# An antibody Fv against an SMI1/KNR4 family protein

The binder covers the N-terminal tail of a bacterial SMI1/KNR4 family protein, together with the neighbouring helical surface and a short loop. All structures here are computed, and every verdict on binding comes from a prediction of the interface, not a measurement.

Target: MKPTNIESLKEILLRLKIRPDFYSLHGGLPNEAYCVDSSGDSWYVYYSERGQKTGLTKFESESKACTYFLNLITSDSIVMSNLE

Starting Fv: VH: EVQLQESGPSLVKPSQTLSLTCSVTGDSVSKDLWSWIRKFPGNKLEYMGYIDNERDIDYHPSLKSRISITRDTSKNQYYLQLNSVTTEDTATYYCASNDRPVWGAGTTVTVSS VL: DIVLTQSPATLSVTPGDSVSLSCRASQSVFLQLHWYQQKSHESPRLLIKYASMLESGIPSRFSGSGSGTDFTLSINSVETEDFGMYFCQQSNNEPWTFGGGTKLEIK

Computed backbone of the complex, before any changes:
């Protein structure tokens, strides 16, 4: 099983108690946050810091982007040490 | 409520093609991720592959040369084809969704002369 | 392929005992590890998803823990209906794989 869309990804993040200030599911350039965004038919995952996108990775699939995002954010020891 | 039901032959001869249908009610096969899983004698489970809402398809590498998973949105069904079967393909075959998840009851297929 | 090794292969217990089932992955699967129960002549039933998320309708005596390579399914005070096969399944890397199973049986 895997997150097939942004809605299912958000449900997992909330149930895992990951702080909402560690991520954005609607892109942008928030301070020190993991982001997923869509543009055209593509999906982008990155870390936002100092007004820049770090580690920008492109996906042609929402579900692949969501799976990659979930693994990325749950691998961050600061995020996982600061659960609500 | 979402329900899945497998249908197809219970007996297939070696070298033939195994064809199974999963009929879905209560959800659309154009959404979610749809899988085929089989259970061998001796309680070993194998994830055979899936087709998802974005037409991405994944097959188990050991099956890739002879497996096909397809769907028909007008009938709300998805299908398994397994070519060139041997007695080692004798198993109970399940269809399953990702999101809830919902499994079919399973259908037992015996490959024998 | 990611290999999931379940131990013990068989666990013989009396109803009321508390038990833990182990699943070890050959490489990190992060939290992409799920637990299923399968009784004779039934389909697998999801118990726990994403290592620790209890599925709706599953009794609270079931719990899951772990991340990365080491995972545990716990059953607090086993009931007669709990006897059967238990499988872990990873969805981090294709092909998705199952563990070999643990049989929970009456002593």
């Amino acid at each position: 099983m895997k997150p097939t869309n942004i809605e299912s990804l958000k449900e997992i993040l909330l149930r895992l108690k990951i702080r909402p200030d560690f991520y954005s599911l609607h892109g942008g350039l928030p301070n020190e946050a993991y982001c997923v965004d869509s543009s055209g038919d593509s999906w982008y995952v990155y870390y936002s810091e100092r007004g820049q996108k770090t580690g920008l990775t492109k996906f042609e699939s929402e579900s692949k982007a969501c799976t990659y995002f979930l693994n990325l954010i749950t691998s961050d020891s600061i995020v996982m040490s600061n659960l609500e | 409520e979402v329900q899945l039901q497998e249908s197809g032959p219970s007996l297939v001869k070696p070298s033939q093609t195994l064809s199974l249908t999963c009929s879905v009610t209560g959800d659309s096969v154009s959404k979610d991720l749809w899988s085929w899983i089989r259970k061998f004698p001796g309680n070993k489970l194998e994830y055979m592959g899936y087709i998802d809402n974005e037409r991405d398809i994944d097959y188990h590498p050991s099956l890739k040369s002879r497996i096909s998973i397809t769907r028909d949105t007008s009938k709300n069904q998805y299908y398994l084809q397994l070519n060139s079967v041997t007695t080692e393909d004798t198993a109970t075959y399940y269809c399953a969704s990702n999101d809830r998840p919902v499994w079919g009851a399973g259908t037992t297929v015996t490959v024998s002369s | 392929d990611i290999v999931l090794t379940q131990s013990p292969a068989t666990l013989s217990v009396t109803p009321g005992d508390s038990v833990s089932l182990s699943c070890r992955a050959s490489q990190s699967v992060f939290l992409q590890l799920h637990w299923y129960q399968q009784k004779s002549h039934e389909s697998p039933r999801l118990l726990i998803k994403y290592a620790s998320m209890l599925e709706s309708g599953i009794p609270s005596r079931f719990s899951g823990s772990g991340s990365g390579t080491d995972f545990t399914l716990s059953i607090n005070s086993v009931e007669t209906e709990d006897f059967g096969m238990y499988f872990c399944q990873q969805s981090n890397n294709e092909p998705w794989t199952f563990g070999g199973g643990t049989k929970l049986e009456i002593k």

Numbering runs sequentially along each chain, without an antibody scheme. Binder residues are marked heavy or light, and unmarked residues belong to the target. Each mutant is made from the working design, the best so far, and compared with it.

## The heavy chain at the tail and loop

Heavy N98A shortens a CDR-H3 asparagine that rests against M1 and hydrogen-bonds to the K2 backbone. The mutation is predicted to destabilize the complex. Alanine makes a backbone hydrogen bond with M1 instead, and the salt bridge from heavy D52 to K2 disappears. The asparagine probably helps position the tail.

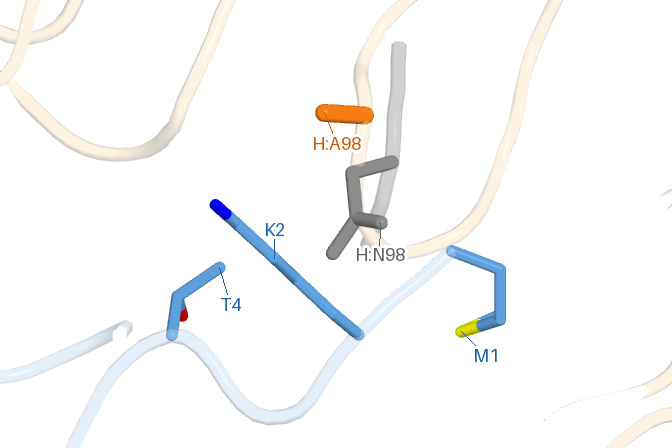
Heavy N98A with target M1, K2 and T4; close-ups show the old side chain in gray, the new in orange and target residues in blue. These views use one predicted model apiece and draw its polar contacts as dashes; the text counts only contacts that most of the models share.

Heavy D56E lengthens a CDR-H2 acid that hydrogen-bonds to S61. Computed binding goes up, and this mutant becomes the working design. The glutamate gives up that bond and only grazes K64, so the contacts do not explain the gain.

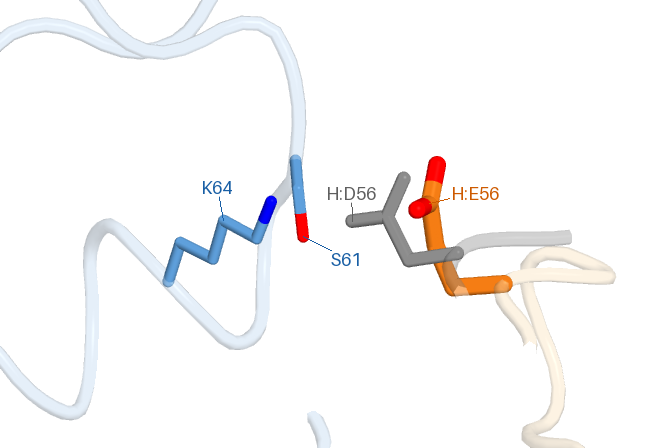
Heavy D56E with target S61 and K64.

In CDR-H1, heavy L33E replaces a leucine lying against K2. Predicted affinity is much lower, even though the glutamate forms a salt bridge with K2, touches T4 and hydrogen-bonds to S63. Heavy E54 meanwhile loses its hydrogen bond to S61. Enclosing another acid near heavy D52 may cost more than the new bonds repay.

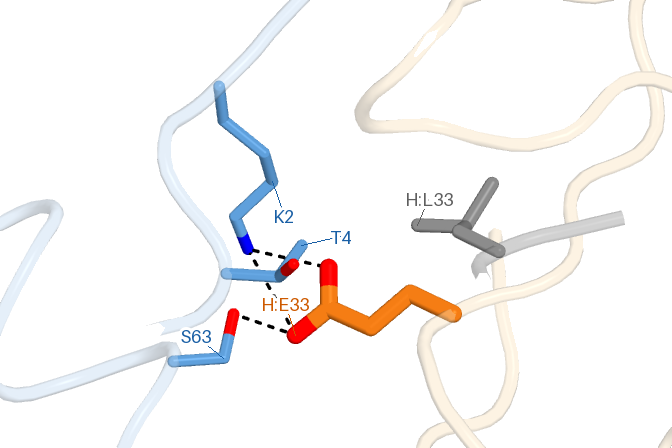
Heavy L33E with target K2, T4 and S63.

Heavy Y50Q removes a CDR-H2 tyrosine that both lies along K2 and hydrogen-bonds to it. This mutant is a far poorer predicted binder. Glutamine keeps the hydrogen bond but not the packing, which suggests that the ring's support for the lysine's long hydrocarbon stem matters.

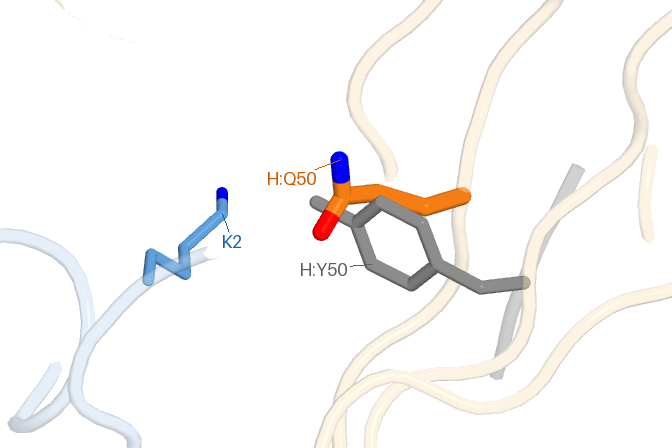
Heavy Y50Q with target K2.

Heavy D99R reverses the charge of a CDR-H3 residue that just brushes K2 and T4 in the working design. Computed binding drops sharply, and the model cannot place the binder reliably. A positive side chain plausibly sits badly near K2 and the target's amino terminus.

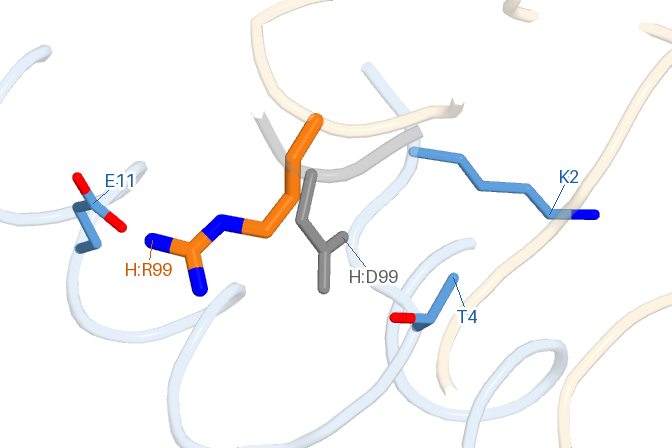
Heavy D99R with target K2, T4 and E11.

## The light chain across the tail and helices

Light W96Y shrinks the CDR-L3 tryptophan that contacts both M1 and K2. The change is predicted to destabilize the complex severely. Tyrosine touches and hydrogen-bonds to K2 but no longer holds M1, which also loses contact with heavy P101. The broader ring seems necessary to wall in the methionine.

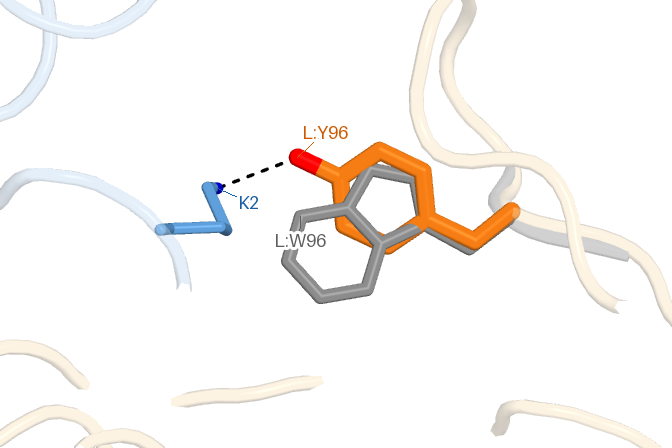
Light W96Y with target K2, the old binder laid onto the new pose.

Light F30Q puts an amide in place of a CDR-L1 ring resting on N71. Predicted affinity falls a long way. Glutamine still meets N71 and adds a hydrogen bond to S75, but light N92 loses its bond to N71. A flat, rigid side chain may steady this region better than a flexible polar one.

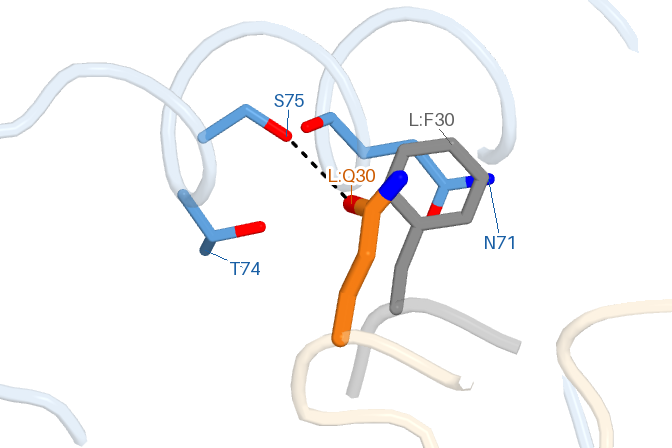
Light F30Q with target N71, T74 and S75.

Light Y50R replaces the CDR-L2 tyrosine nestled among M1, P3, I12 and L70. The result is a much poorer predicted binder, with no dependable bound arrangement. These target residues are all nonpolar, so losing the ring is likely costly, and a charge would suit them poorly.

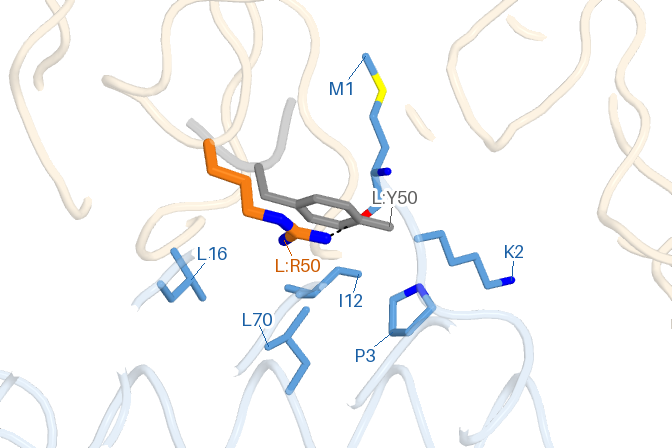
Light Y50R with target M1, K2, P3, I12, L16 and L70.

Light K49Q neutralizes a framework lysine that touches M1 and lies near the like-charged R15. Computed binding goes down. Glutamine keeps the M1 contact and light E55 gains a salt bridge to R15, but light Y50 loses M1 and P3. Disturbing that neighbouring tyrosine may outweigh the relief from repulsion.

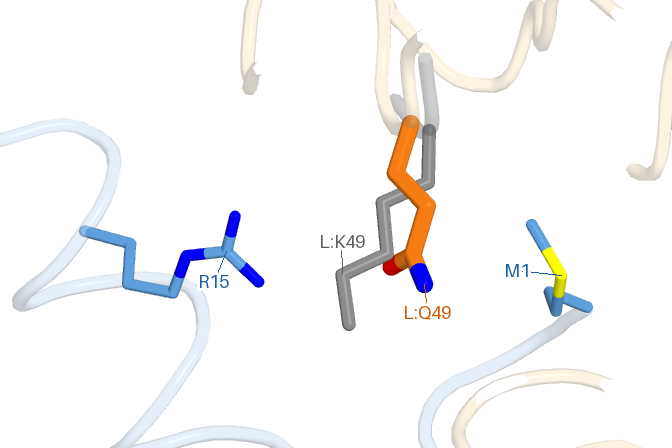
Light K49Q with target M1 and R15.

Light Y50V swaps the tyrosine spanning M1, P3, I12 and L70 for a small, branched hydrophobe. Predicted affinity is far lower. Valine reaches only I12, and light S91 loses both its packing and its hydrogen bond with M1. Nonpolar character apparently is not enough without the reach of the ring.

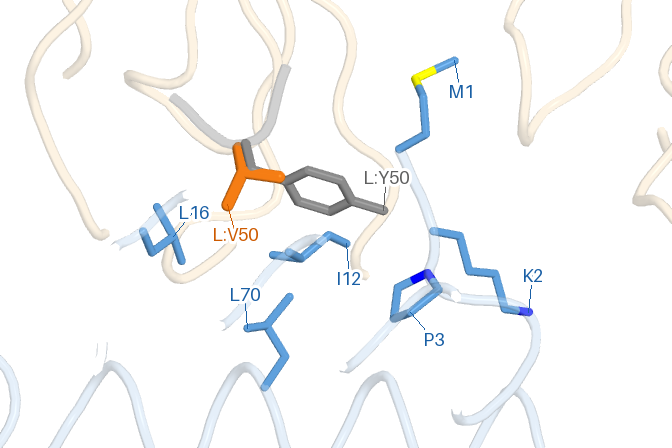
Light Y50V with target M1, K2, P3, I12, L16 and L70.

Light L31Y enlarges a CDR-L1 leucine that sits against T74. This is predicted to destabilize the complex greatly, and the binder's placement becomes uncertain. The ring may be too bulky for this spot, though there are no reliable contacts to show it.

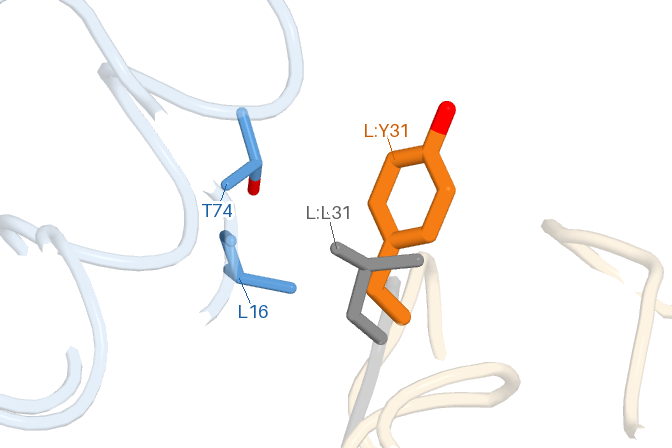
Light L31Y with target L16 and T74, the mutant laid onto the earlier design's pose.

## Around the target's lysines and first methionine

Heavy Y50E puts an acid where the tyrosine flanks and hydrogen-bonds to K2. Computed binding falls steeply. Glutamate touches K2 and forms a salt bridge with it, while light F30 and light L31 lose N71 and T74. As with glutamine, a polar bond seems no substitute for the ring, which may help set the whole binder's position.

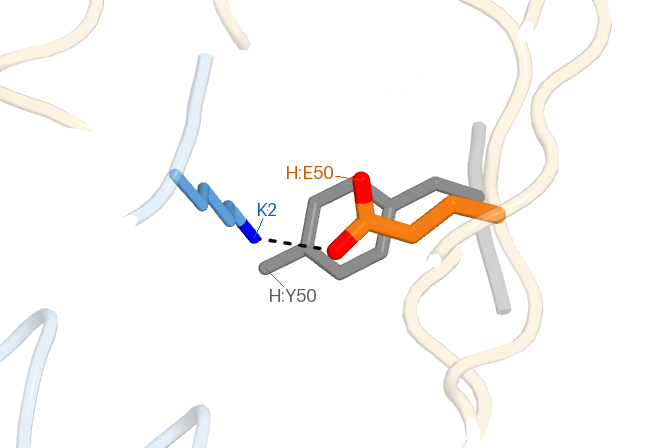
Heavy Y50E with target K2, the old binder laid onto the new pose.

Heavy E56Q removes the charge from the glutamate that skims K64. Predicted affinity is essentially unchanged, and the working design keeps glutamate. Glutamine makes only faint contact with S61 and K64. The earlier gain over aspartate may therefore owe more to length than to charge.

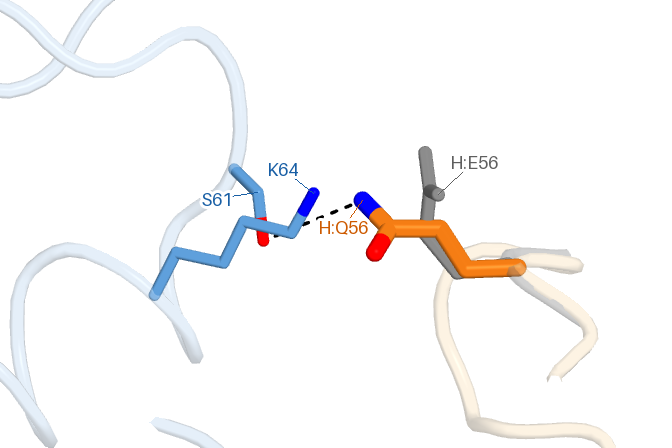
Heavy E56Q with target S61 and K64.

Light H34K replaces a CDR-L1 histidine that lines the pocket for M1. The mutant is a far poorer predicted binder, and the model finds no trustworthy way to dock it. A flexible cation is probably ill suited to enclosing a methionine, particularly one at the amino terminus.

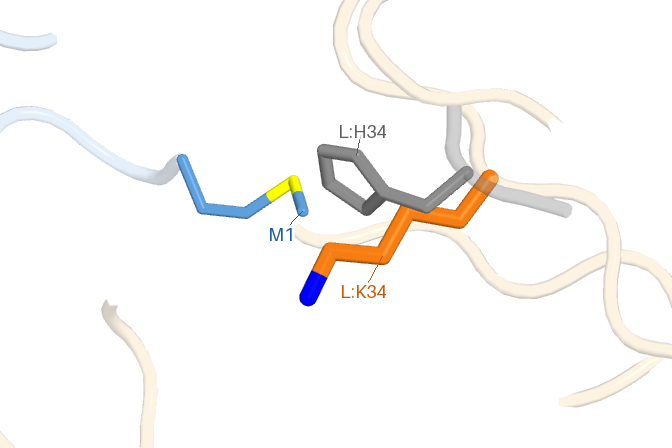
Light H34K with target M1.

Heavy D99K places lysine where the aspartate lightly meets K2 and T4. Computed binding goes down heavily. The lysine finds no lasting partner on the target, while light Y50 loses P3 and light S91 loses its packing against M1. Together with the arginine mutant, this points to a dislike of positive charge here, or a need for the aspartate itself.

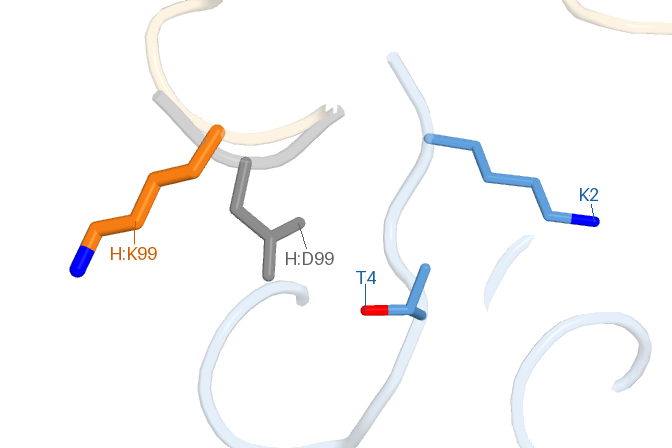
Heavy D99K with target K2 and T4.

## CDR-L2 on the helical surface

Light M53I alters a methionine lying across I12, R15 and L16. The mutation is predicted to stabilize the complex and joins heavy D56E in the working design. Isoleucine keeps the same partners, and light L31 gains contact with L16. A stiffer, branched hydrophobe may seat more snugly on this helix.

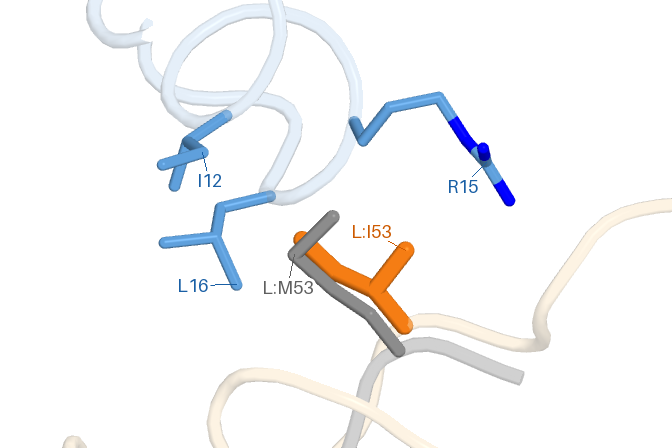
Light M53I with target I12, R15 and L16.

Light Y50A strips away the ring that contacts M1, P3, I12 and L70. Predicted affinity is much lower, and the bound arrangement is unresolved. Like arginine and valine, alanine presumably cannot fill the space between tail and helices.

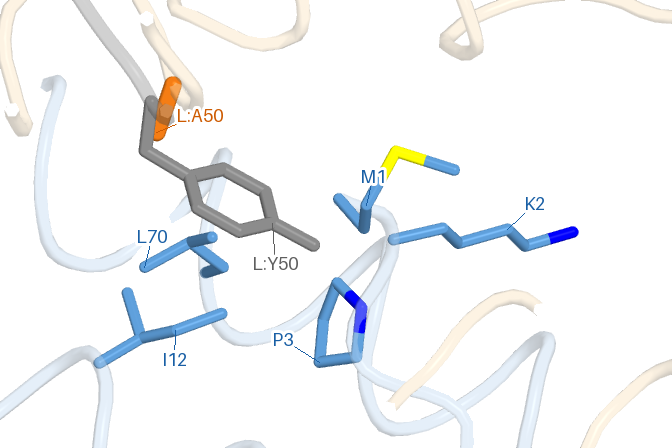
Light Y50A with target M1, K2, P3, I12 and L70.

## What this target wants

The best design carries heavy D56E and light M53I. It is a far better predicted binder than the starting Fv, and its interface is modelled with confidence.

Final Fv: VH: EVQLQESGPSLVKPSQTLSLTCSVTGDSVSKDLWSWIRKFPGNKLEYMGYIDNEREIDYHPSLKSRISITRDTSKNQYYLQLNSVTTEDTATYYCASNDRPVWGAGTTVTVSS VL: DIVLTQSPATLSVTPGDSVSLSCRASQSVFLQLHWYQQKSHESPRLLIKYASILESGIPSRFSGSGSGTDFTLSINSVETEDFGMYFCQQSNNEPWTFGGGTKLEIK

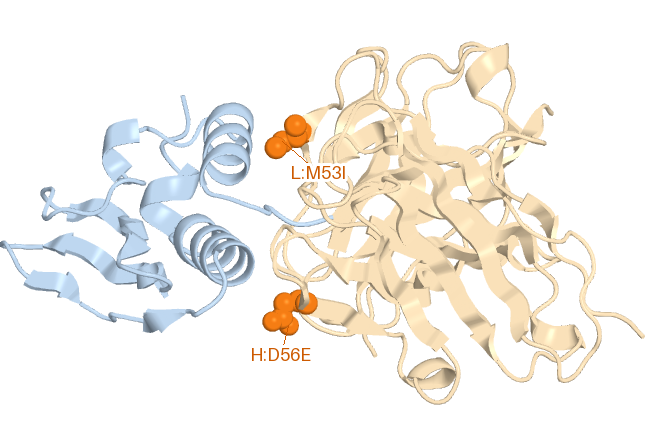
The final complex, target in pale blue and binder in pale orange, with side chains that differ from the start as orange spheres.

The predictions favor a binder that encloses the target's tail. M1 wants a close-fitting pocket, with large aromatics at light Y50 and light W96, and with light H34 and light K49 retained. K2 wants its stem supported by heavy L33 and heavy Y50 and its charge met by heavy D52. Heavy N98 and heavy D99 supply hydrogen bonds along the tail.

On the helices, the predictions favor branched hydrophobes at light I53 and light L31, facing I12, L16 and T74, and the ring of light F30 over N71. At the edge near K64, heavy position 56 accepts glutamate or glutamine about equally.

The changes to avoid are shrinking the aromatics, enlarging light L31, and placing positive charge at heavy D99, light H34 or light Y50. Trading a well-packed side chain for a hydrogen bond or salt bridge also repeatedly lowers predicted affinity, even when the new bond forms.